Mutating a minibinder against a DNA polymerase beta domain protein

The target is a DNA polymerase beta domain protein region from the TACK group of archaea, possibly one domain of a larger protein.

Its sequence is: MGEKTFEKSWARVVEEVVRRISAKFPQIEAVVVFGSWSRGRGGEWSDIDILIVVDEAEKYGVLERFAIATELGVRGTDIFIYSYREVESMAKKGNPLVLSALIEGIKIISSERIERLSRDIAKLYTRTRRMWKRLDSP

The starting binder, with 67 residues in three helices, is: MISNSEGIKLLRVALKKFMKFYSDEDEFYDLVSYIADAFVEELGVNEEDAKEEIDKVMEEFKEYLKQ

In silico complex, binder last:
Amino acid sequence: MGEKTFEKSWARVVEEVVRRISAKFPQIEAVVVFGSWSRGRGGEWSDIDILIVVDEAEKYGVLERFAIATELGVRGTDIFIYSYREVESMAKKGNPLVLSALIEGIKIISSERIERLSRDIAKLYTRTRRMWKRLDSP
Amino acid sequence: MISNSEGIKLLRVALKKFMKFYSDEDEFYDLVSYIADAFVEELGVNEEDAKEEIDKVMEEFKEYLKQ
């Protein structure tokens, strides 16, 4: 009963954001829900973090991307917009936002190369609380 | 067209979205500086006001990490 209510509300929020994203970016490569919510331990309506991977993002500067993220988002969501190239570079450099998304996130939409990147990066990093550490090969 | 004060509000909102993913002050400072530079260069936000906002956000980050 309450589980269906929470699931229904959560699904509606994500569905609405995905609809807006798809309308804005027909060539979307990935939509990934992550953060505390993605770990299956999200309390009632914790902020939902959403990574959007789309190569069209490269034609927008930092400010324009924040404006787009605000337009696409709904209350209780934070949206982050990057191209695949940017996500790959950030992941290789150990960027904690991208690592959280790729390794722990729930991929609502995902390309083959995003899946591959996620698997490869997961072999290189481990999390201890909030800190990501690169695993050295012995 | 947005005012300087509105630009500073947007900068604050943008910077705080990232706080929860970071645990290192230097890494987070690099991020907030990068974003603030974009607001100064692209939106024309006053540089001194942007620096002040960075300082406020870094103090909030330190409190967030304090245990």
């Amino acid at each position: 009963m309450g589980e269906k209510t929470f699931e229904k509300s959560w699904a509606r929020v994500v569905e609405e954001v995905v609809r807006r994203i798809s309308a804005k970016f027909p060539q979307i490569e990935a939509v990934v829900v992550f953060g505390s919510w993605s770990r299956g331990r999200g309390g009632e309506w914790s902020d939902i973090d959403i990574l959007i991977v789309v190569d069209e993002a490269e034609k927008y500067g930092v400010l324009e991307r924040f404006a787009i993220a605000t337009e696409l988002g709904v209350r209780g969501t934070d949206i982050f917009i990057y191209s695949y190239r940017e996500v790959e570079s950030m992941a290789k450099k150990g960027n904690p936002l991208v690592l959280s998304a790729l390794i722990e996130g729930i991929k609502i939409i995902s390309s083959e190369r995003i899946e591959r990147l996620s698997r490869d990066i997961a072999k290189l990093y481990t999390r201890t609380r909030r800190m990501w550490k690169r695993l050295d090969s012995p | 067209m947005i005012s300087n004060s509105e630009g500073i509000k947007l900068l604050r909102v943008a910077l705080k979205k990232f706080m929860k993913f970071y645990s290192d002050e230097d890494e987070f400072y690099d991020l907030v500086s990068y974003i603030a530079d974009a607001f100064v260069e692209e939106l024309g936000v006053n540089e001194e006001d942007a620096k002040e906002e960075i300082d406020k956000v870094m103090e909030e980050f330190k409190e967030y990490l304090k245990q």

The target's site includes helical residues Val62, Leu63, Phe66, Pro96 and Leu97, strand residues Phe34, Asp49, Asp78 and Phe80, and loop residues Asn95 and Arg130. Every structure and effect described here is computed, and none comes from a binding measurement. Each mutant is compared with the running best, initially the starting binder.

Binder Ser23, in the loop after helix 1, rests against target Arg130. What does Ser23→Asp do? Predicted affinity falls. The aspartate keeps that contact and hydrogen-bonds to the backbone of target Met131, while binder Tyr64 gains a backbone hydrogen bond to Arg130. These gains leave the decline unexplained.

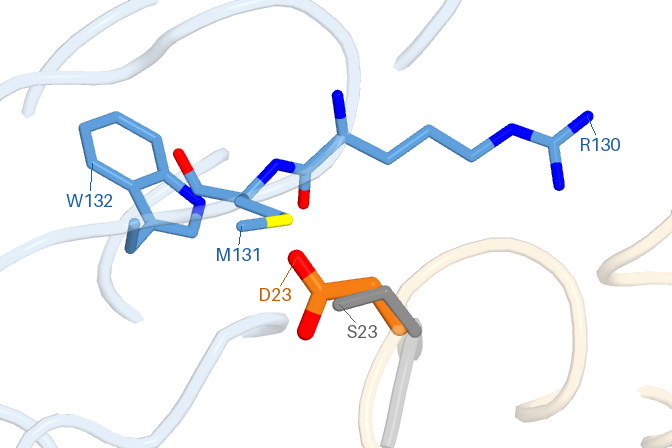
Ser23→Asp beside target Arg130, Met131 and Trp132, with the old side chain gray, the new one orange and target residues blue. Only one of the repeated predictions is pictured each time, with dashes for its possible hydrogen bonds; the text counts only contacts that most of the models share.

In helix 1, binder Phe18 lies against target Phe66, Phe80 and Leu97. How does Phe18→Val fare? It is computed to be strongly unfavorable, and no reliable binding arrangement emerges. A short, branched valine probably cannot span these three hydrophobic side chains.

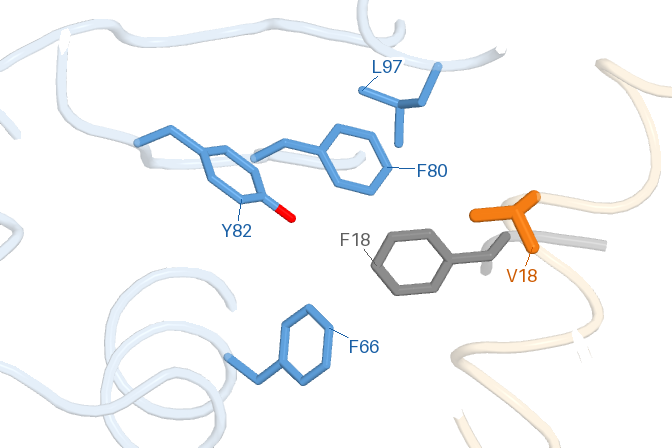
Phe18→Val with target Phe66, Phe80, Tyr82 and Leu97.

The binder's loop residue Tyr22 hydrogen-bonds to target Asn95 and touches Pro96. What follows from Tyr22→Phe? Predicted affinity falls sharply, and the binder's placement becomes uncertain. Only a hydroxyl is removed, so a ring of this size seems to need its polar anchor.

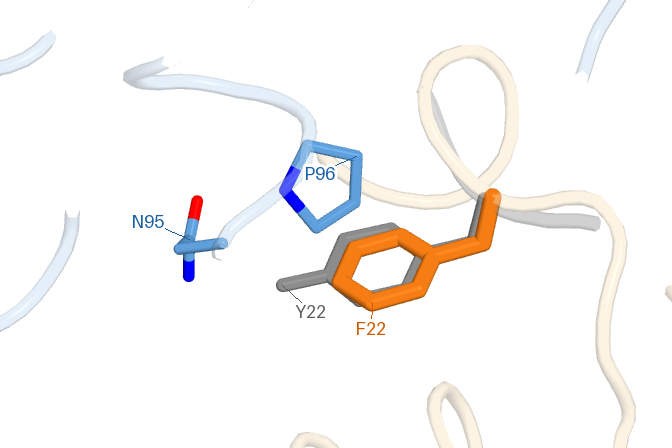
Tyr22→Phe with target Asn95 and Pro96.

Binder Lys20, in helix 1, forms salt bridges with target Asp49 and Asp78. What about Lys20→Glu? The mutant is far inferior by the score and has no dependable docked structure. The likely cause is that a carboxylate faces two others, turning attraction into repulsion.

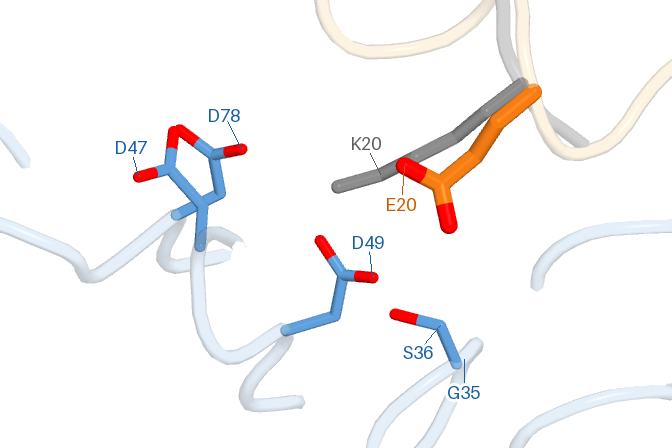
Lys20→Glu with target Asp47, Asp49 and Asp78.

In helix 2, binder Phe39 covers target Leu63 and Phe66. How does Phe39→Lys compare? It is expected to reduce affinity greatly, and the complex cannot be modelled with confidence. Lysine presumably forfeits the ring's packing while bringing a charge onto an oily surface.

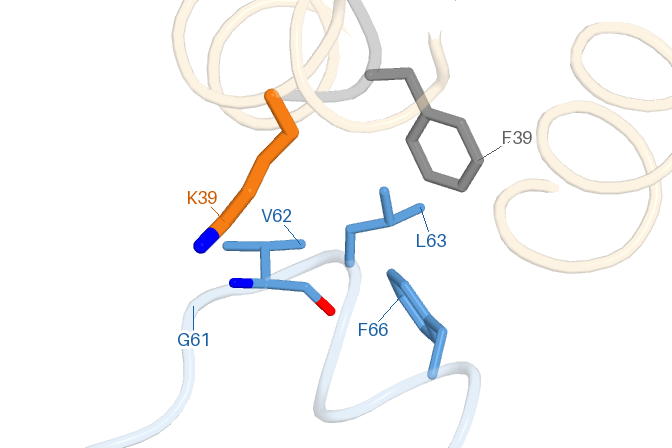
Phe39→Lys, overlaid on the earlier design's pose, with target Val62, Leu63 and Phe66.

Binder Phe21, in helix 1, nestles among target Phe34, Asp49, Phe80 and Leu97. What happens with Phe21→Leu? Predicted affinity falls steeply, with no convincing bound arrangement. Leucine is hydrophobic too, but probably lacks the reach and flat face this pocket favors.

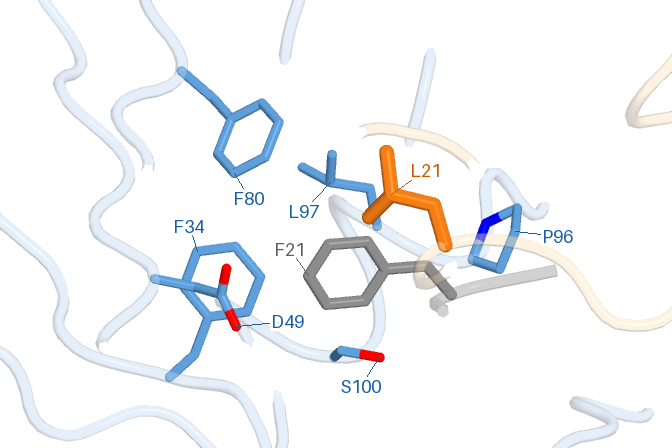
Phe21→Leu, overlaid on the earlier design's pose, with target Phe34, Asp49, Phe80 and Leu97.

Back in the loop, binder Tyr22 has its hydrogen bond to target Asn95 and its contact with Pro96. What does Tyr22→Trp bring? Predicted affinity rises, and this mutant becomes the running best. Tryptophan lies across target Asn95, Pro96 and Leu97. The broader ring seems to make up for the lost hydrogen bond, even as binder Lys20 gives up its salt bridge to target Asp78.

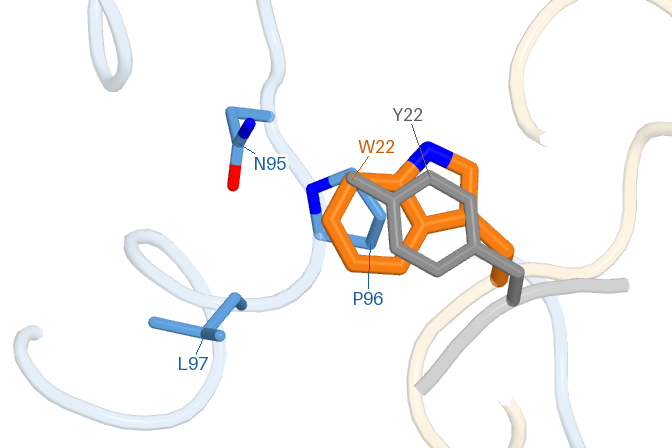
Tyr22→Trp with target Asn95, Pro96 and Leu97.

In this design, binder Phe39 contacts target Leu63. What is the effect of Phe39→Leu? It is computed to be highly unfavorable. Leucine still touches Leu63, and binder Lys20 regains target Asp78, but binder Lys17 loses its hydrogen bond to the backbone of target Ile79, and binder Ala38 leaves target Val62. Taken with the lysine mutant, this suggests that the ring's bulk helps seat the binder.

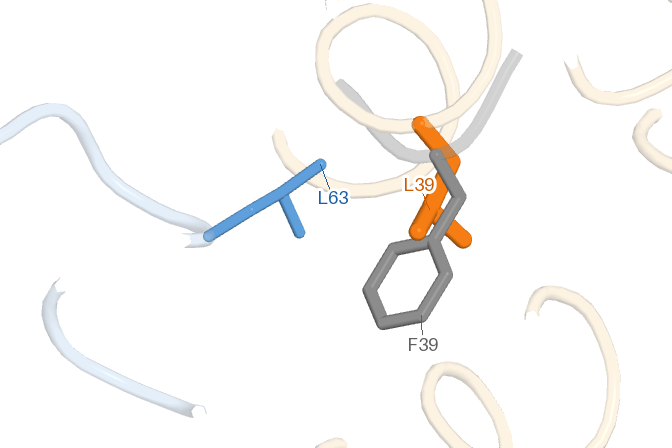
Phe39→Leu with target Leu63.

Next door in helix 2, binder Ala38 touches target Val62. How does Ala38→Lys turn out? It is superior by the score and joins Trp22 in the running best. Lysine reaches target Leu63 as well as Val62. Its hydrocarbon stem may cover them while its charged tip stays in water.

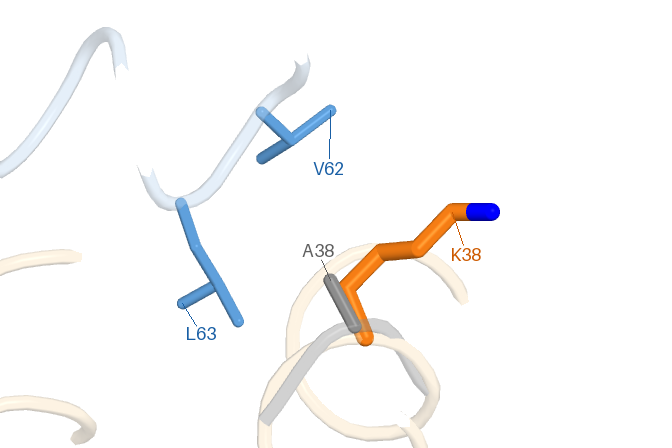
Ala38→Lys with target Val62 and Leu63.

Binder Ala14, in helix 1, sits against target Phe66. What comes of Ala14→Gln? The mutation is expected to enhance affinity, so the running best now carries Gln14, Trp22 and Lys38. Phe66 remains the only steady partner. The longer side chain may cover more of that ring, though the contacts alone do not establish why it helps.

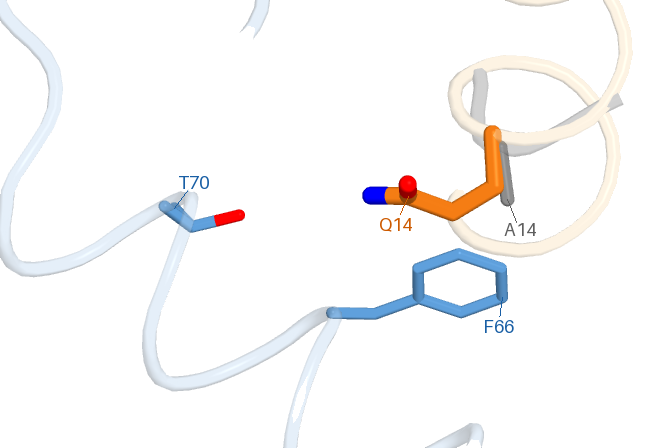
Ala14→Gln with target Phe66 and Thr70.

Binder Phe18 still meets target Phe66, Phe80 and Leu97. Where does Phe18→Tyr lead? Predicted affinity is essentially unchanged, and the running best stands. Tyrosine keeps all three partners, although binder Leu65 loses a backbone hydrogen bond to target Arg130. The ring apparently does the work, with room for a hydroxyl.

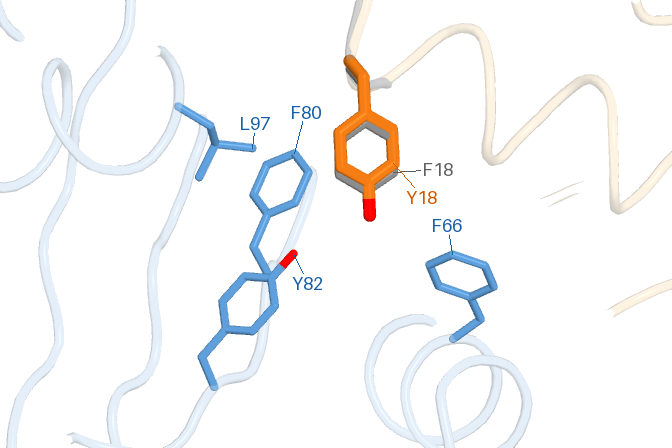
Phe18→Tyr with target Phe66, Phe80, Tyr82 and Leu97.

And Phe18→Met, in the same cluster? This mutant is inferior by the score. Methionine holds target Phe66 and Phe80 but misses Leu97, and binder Lys17 and Lys38 lose touch with target Phe80 and Val62, respectively. Added polar contacts, from binder Lys20 to target Asp78 and binder Gln67 to target Arg129, do not compensate. A flexible chain seems to fill this space better than valine but less well than a ring.

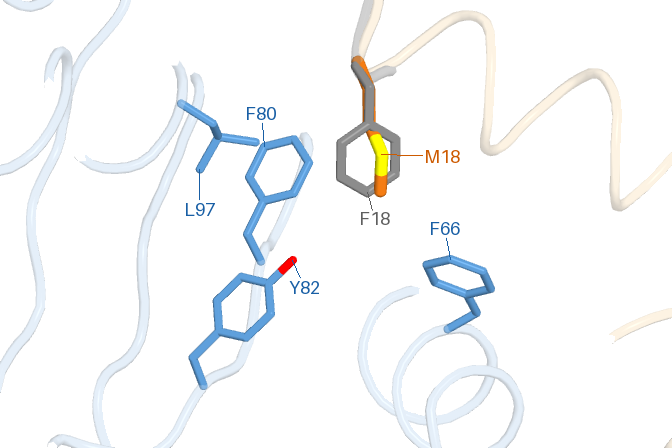
Phe18→Met with target Phe66, Phe80, Tyr82 and Leu97.

In helix 3, binder Tyr64 leans on target Arg130. What does Tyr64→Phe change? It is computed to be about neutral and is not kept. Phenylalanine retains the contact, and backbone hydrogen bonds appear from this residue to Arg130 and from binder Gln67 to target Arg129. This hydroxyl, unlike that of Tyr22, looks dispensable.

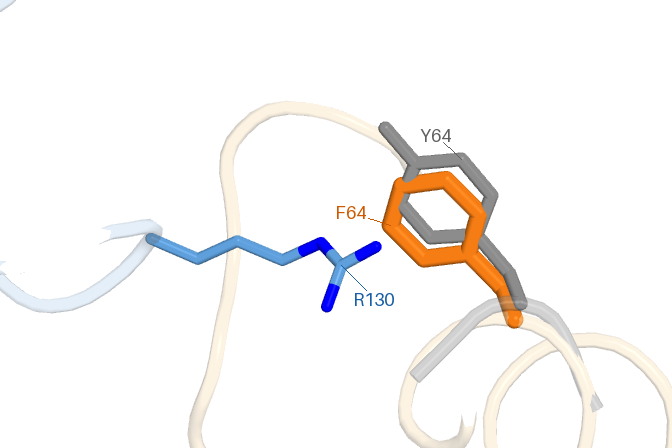
Tyr64→Phe with target Arg130.

Binder Val32, in helix 2, has no lasting contact with the target. How does Val32→Ala perform? The score leaves it roughly level with the running best, which stays. Alanine has no lasting contact either, which likely explains the result. Elsewhere, the salt bridge from binder Lys20 to target Asp78 returns and the hydrogen bond from binder Leu65 to target Arg130 goes.

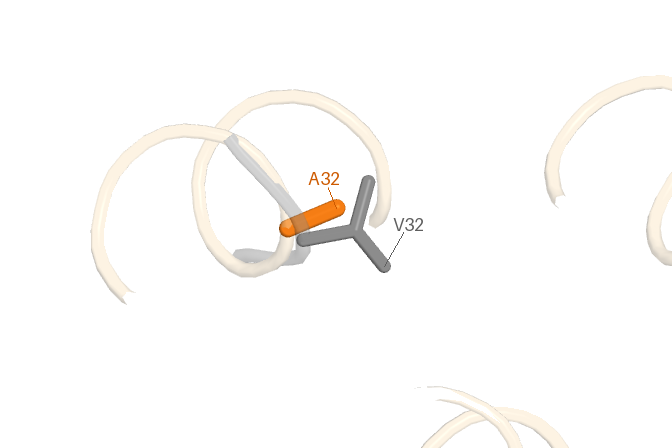
Val32→Ala, with no target residue near enough to be drawn.

Further along helix 2, binder Glu42 contacts target Leu63. What about Glu42→Trp? Predicted affinity falls. Tryptophan touches the same leucine and finds no new partner. The contacts offer no clear explanation, though a bulky ring may be left largely exposed here.

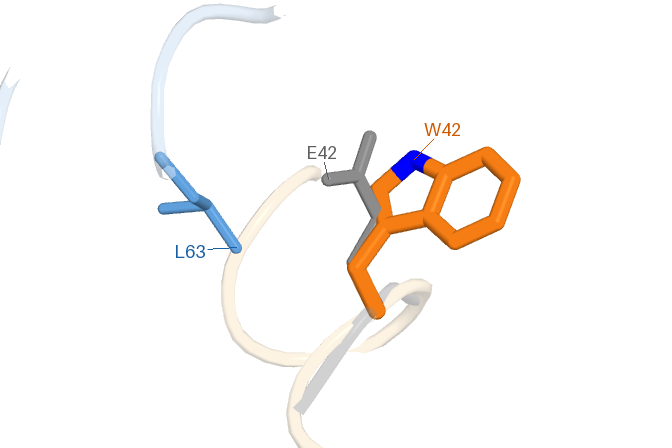
Glu42→Trp with target Leu63.

Binder Phe21 now contacts target Ser100 along with Phe34, Asp49, Phe80 and Leu97. What does Phe21→Val do? It is expected to reduce affinity. Valine touches only target Pro96 and Leu97. Binder Lys20 picks up a salt bridge to target Asp47, but binder Ser23 and Lys38 part from target Met131 and Val62. As with leucine, the pocket is probably underfilled. The milder loss need not mean valine suits it better, since the rest of the binder has changed.

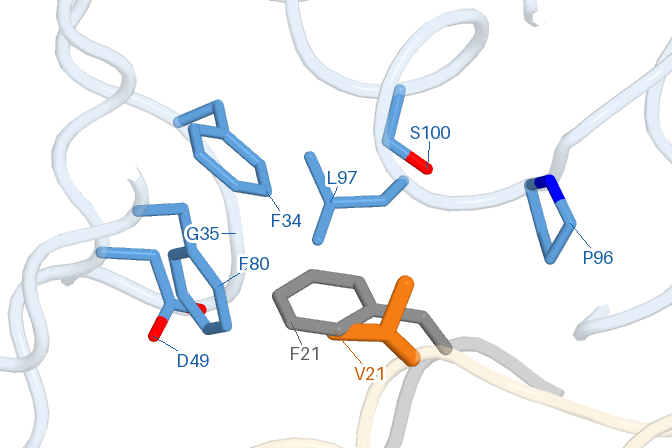
Phe21→Val with target Phe34, Asp49, Phe80, Pro96, Leu97 and Ser100.

Binder Trp22 spans target Asn95, Pro96 and Leu97. What does the reversal Trp22→Tyr give? Predicted affinity barely moves, and tryptophan stays. Tyrosine restores the hydrogen bond to Asn95 and touches Pro96. Tryptophan's earlier advantage is not evident alongside Gln14 and Lys38, so it may depend on context.

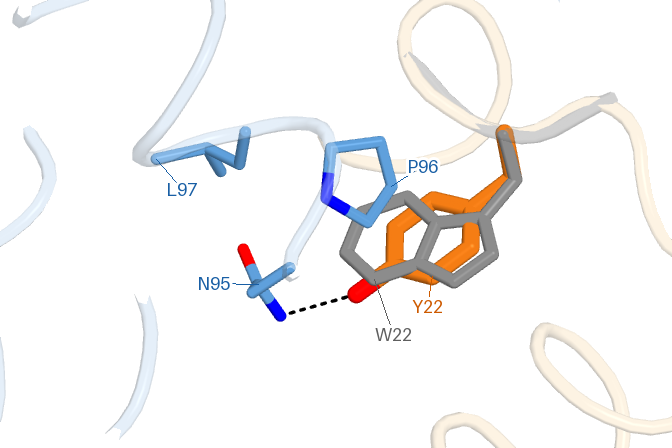
Trp22→Tyr with target Asn95, Pro96 and Leu97.

And Trp22→Leu, against those same three residues? It is computed to be very unfavorable. Leucine leaves all three and merely grazes target Arg130. Binder Ser23, Lys38 and Leu65 lose their respective contacts with target Met131, Val62 and Arg130, although binder Lys20 regains target Asp78. Like phenylalanine, leucine has neither tryptophan's breadth nor tyrosine's hydroxyl, which probably accounts for the loss.

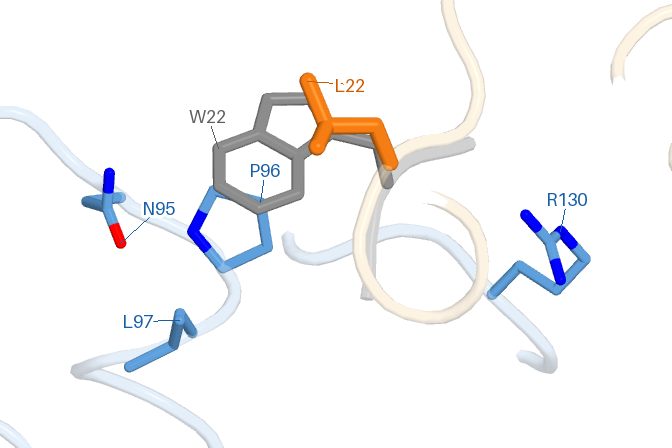
Trp22→Leu with target Asn95, Pro96, Leu97 and Arg130.

The best design overall is Ala14→Gln/Tyr22→Trp/Ala38→Lys. It is far superior to the starting binder by the score, and its interface is predicted with confidence.

Its sequence is: MISNSEGIKLLRVQLKKFMKFWSDEDEFYDLVSYIADKFVEELGVNEEDAKEEIDKVMEEFKEYLKQ

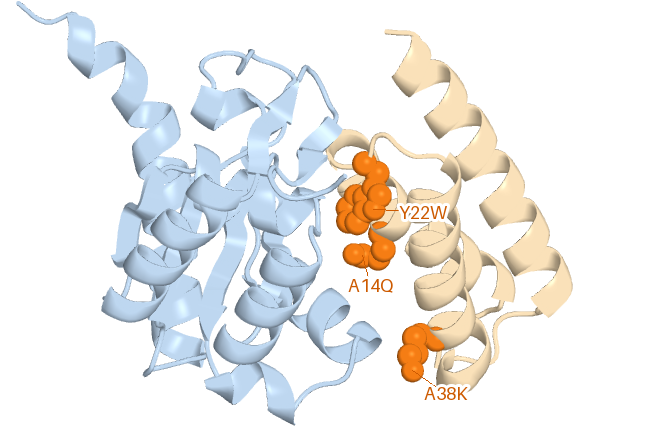
The final complex, with the target pale blue, the binder pale orange and the side chains of Ala14→Gln/Tyr22→Trp/Ala38→Lys as orange spheres.

What does this target want from a binder? The predictions favor an aromatic core: phenylalanine or tyrosine at binder position 18 against target Phe66, Phe80 and Leu97, phenylalanine at 21 in the pocket by target Phe34 and Phe80, and phenylalanine at 39 over target Leu63 and Phe66. Position 22 does best with tryptophan or tyrosine against target Asn95 and Pro96, and position 20 with a positive charge facing target Asp49.

Around that core, the predictions prefer longer polar side chains to alanine, with glutamine at binder position 14 on target Phe66 and lysine at 38 on target Val62 and Leu63. Positions 32 and 64 tolerate the conservative mutations tried. The choices computed to be unfavorable are nonaromatic replacements for the core rings, phenylalanine or leucine at 22, acidic residues at 20 or 23, and tryptophan at 42.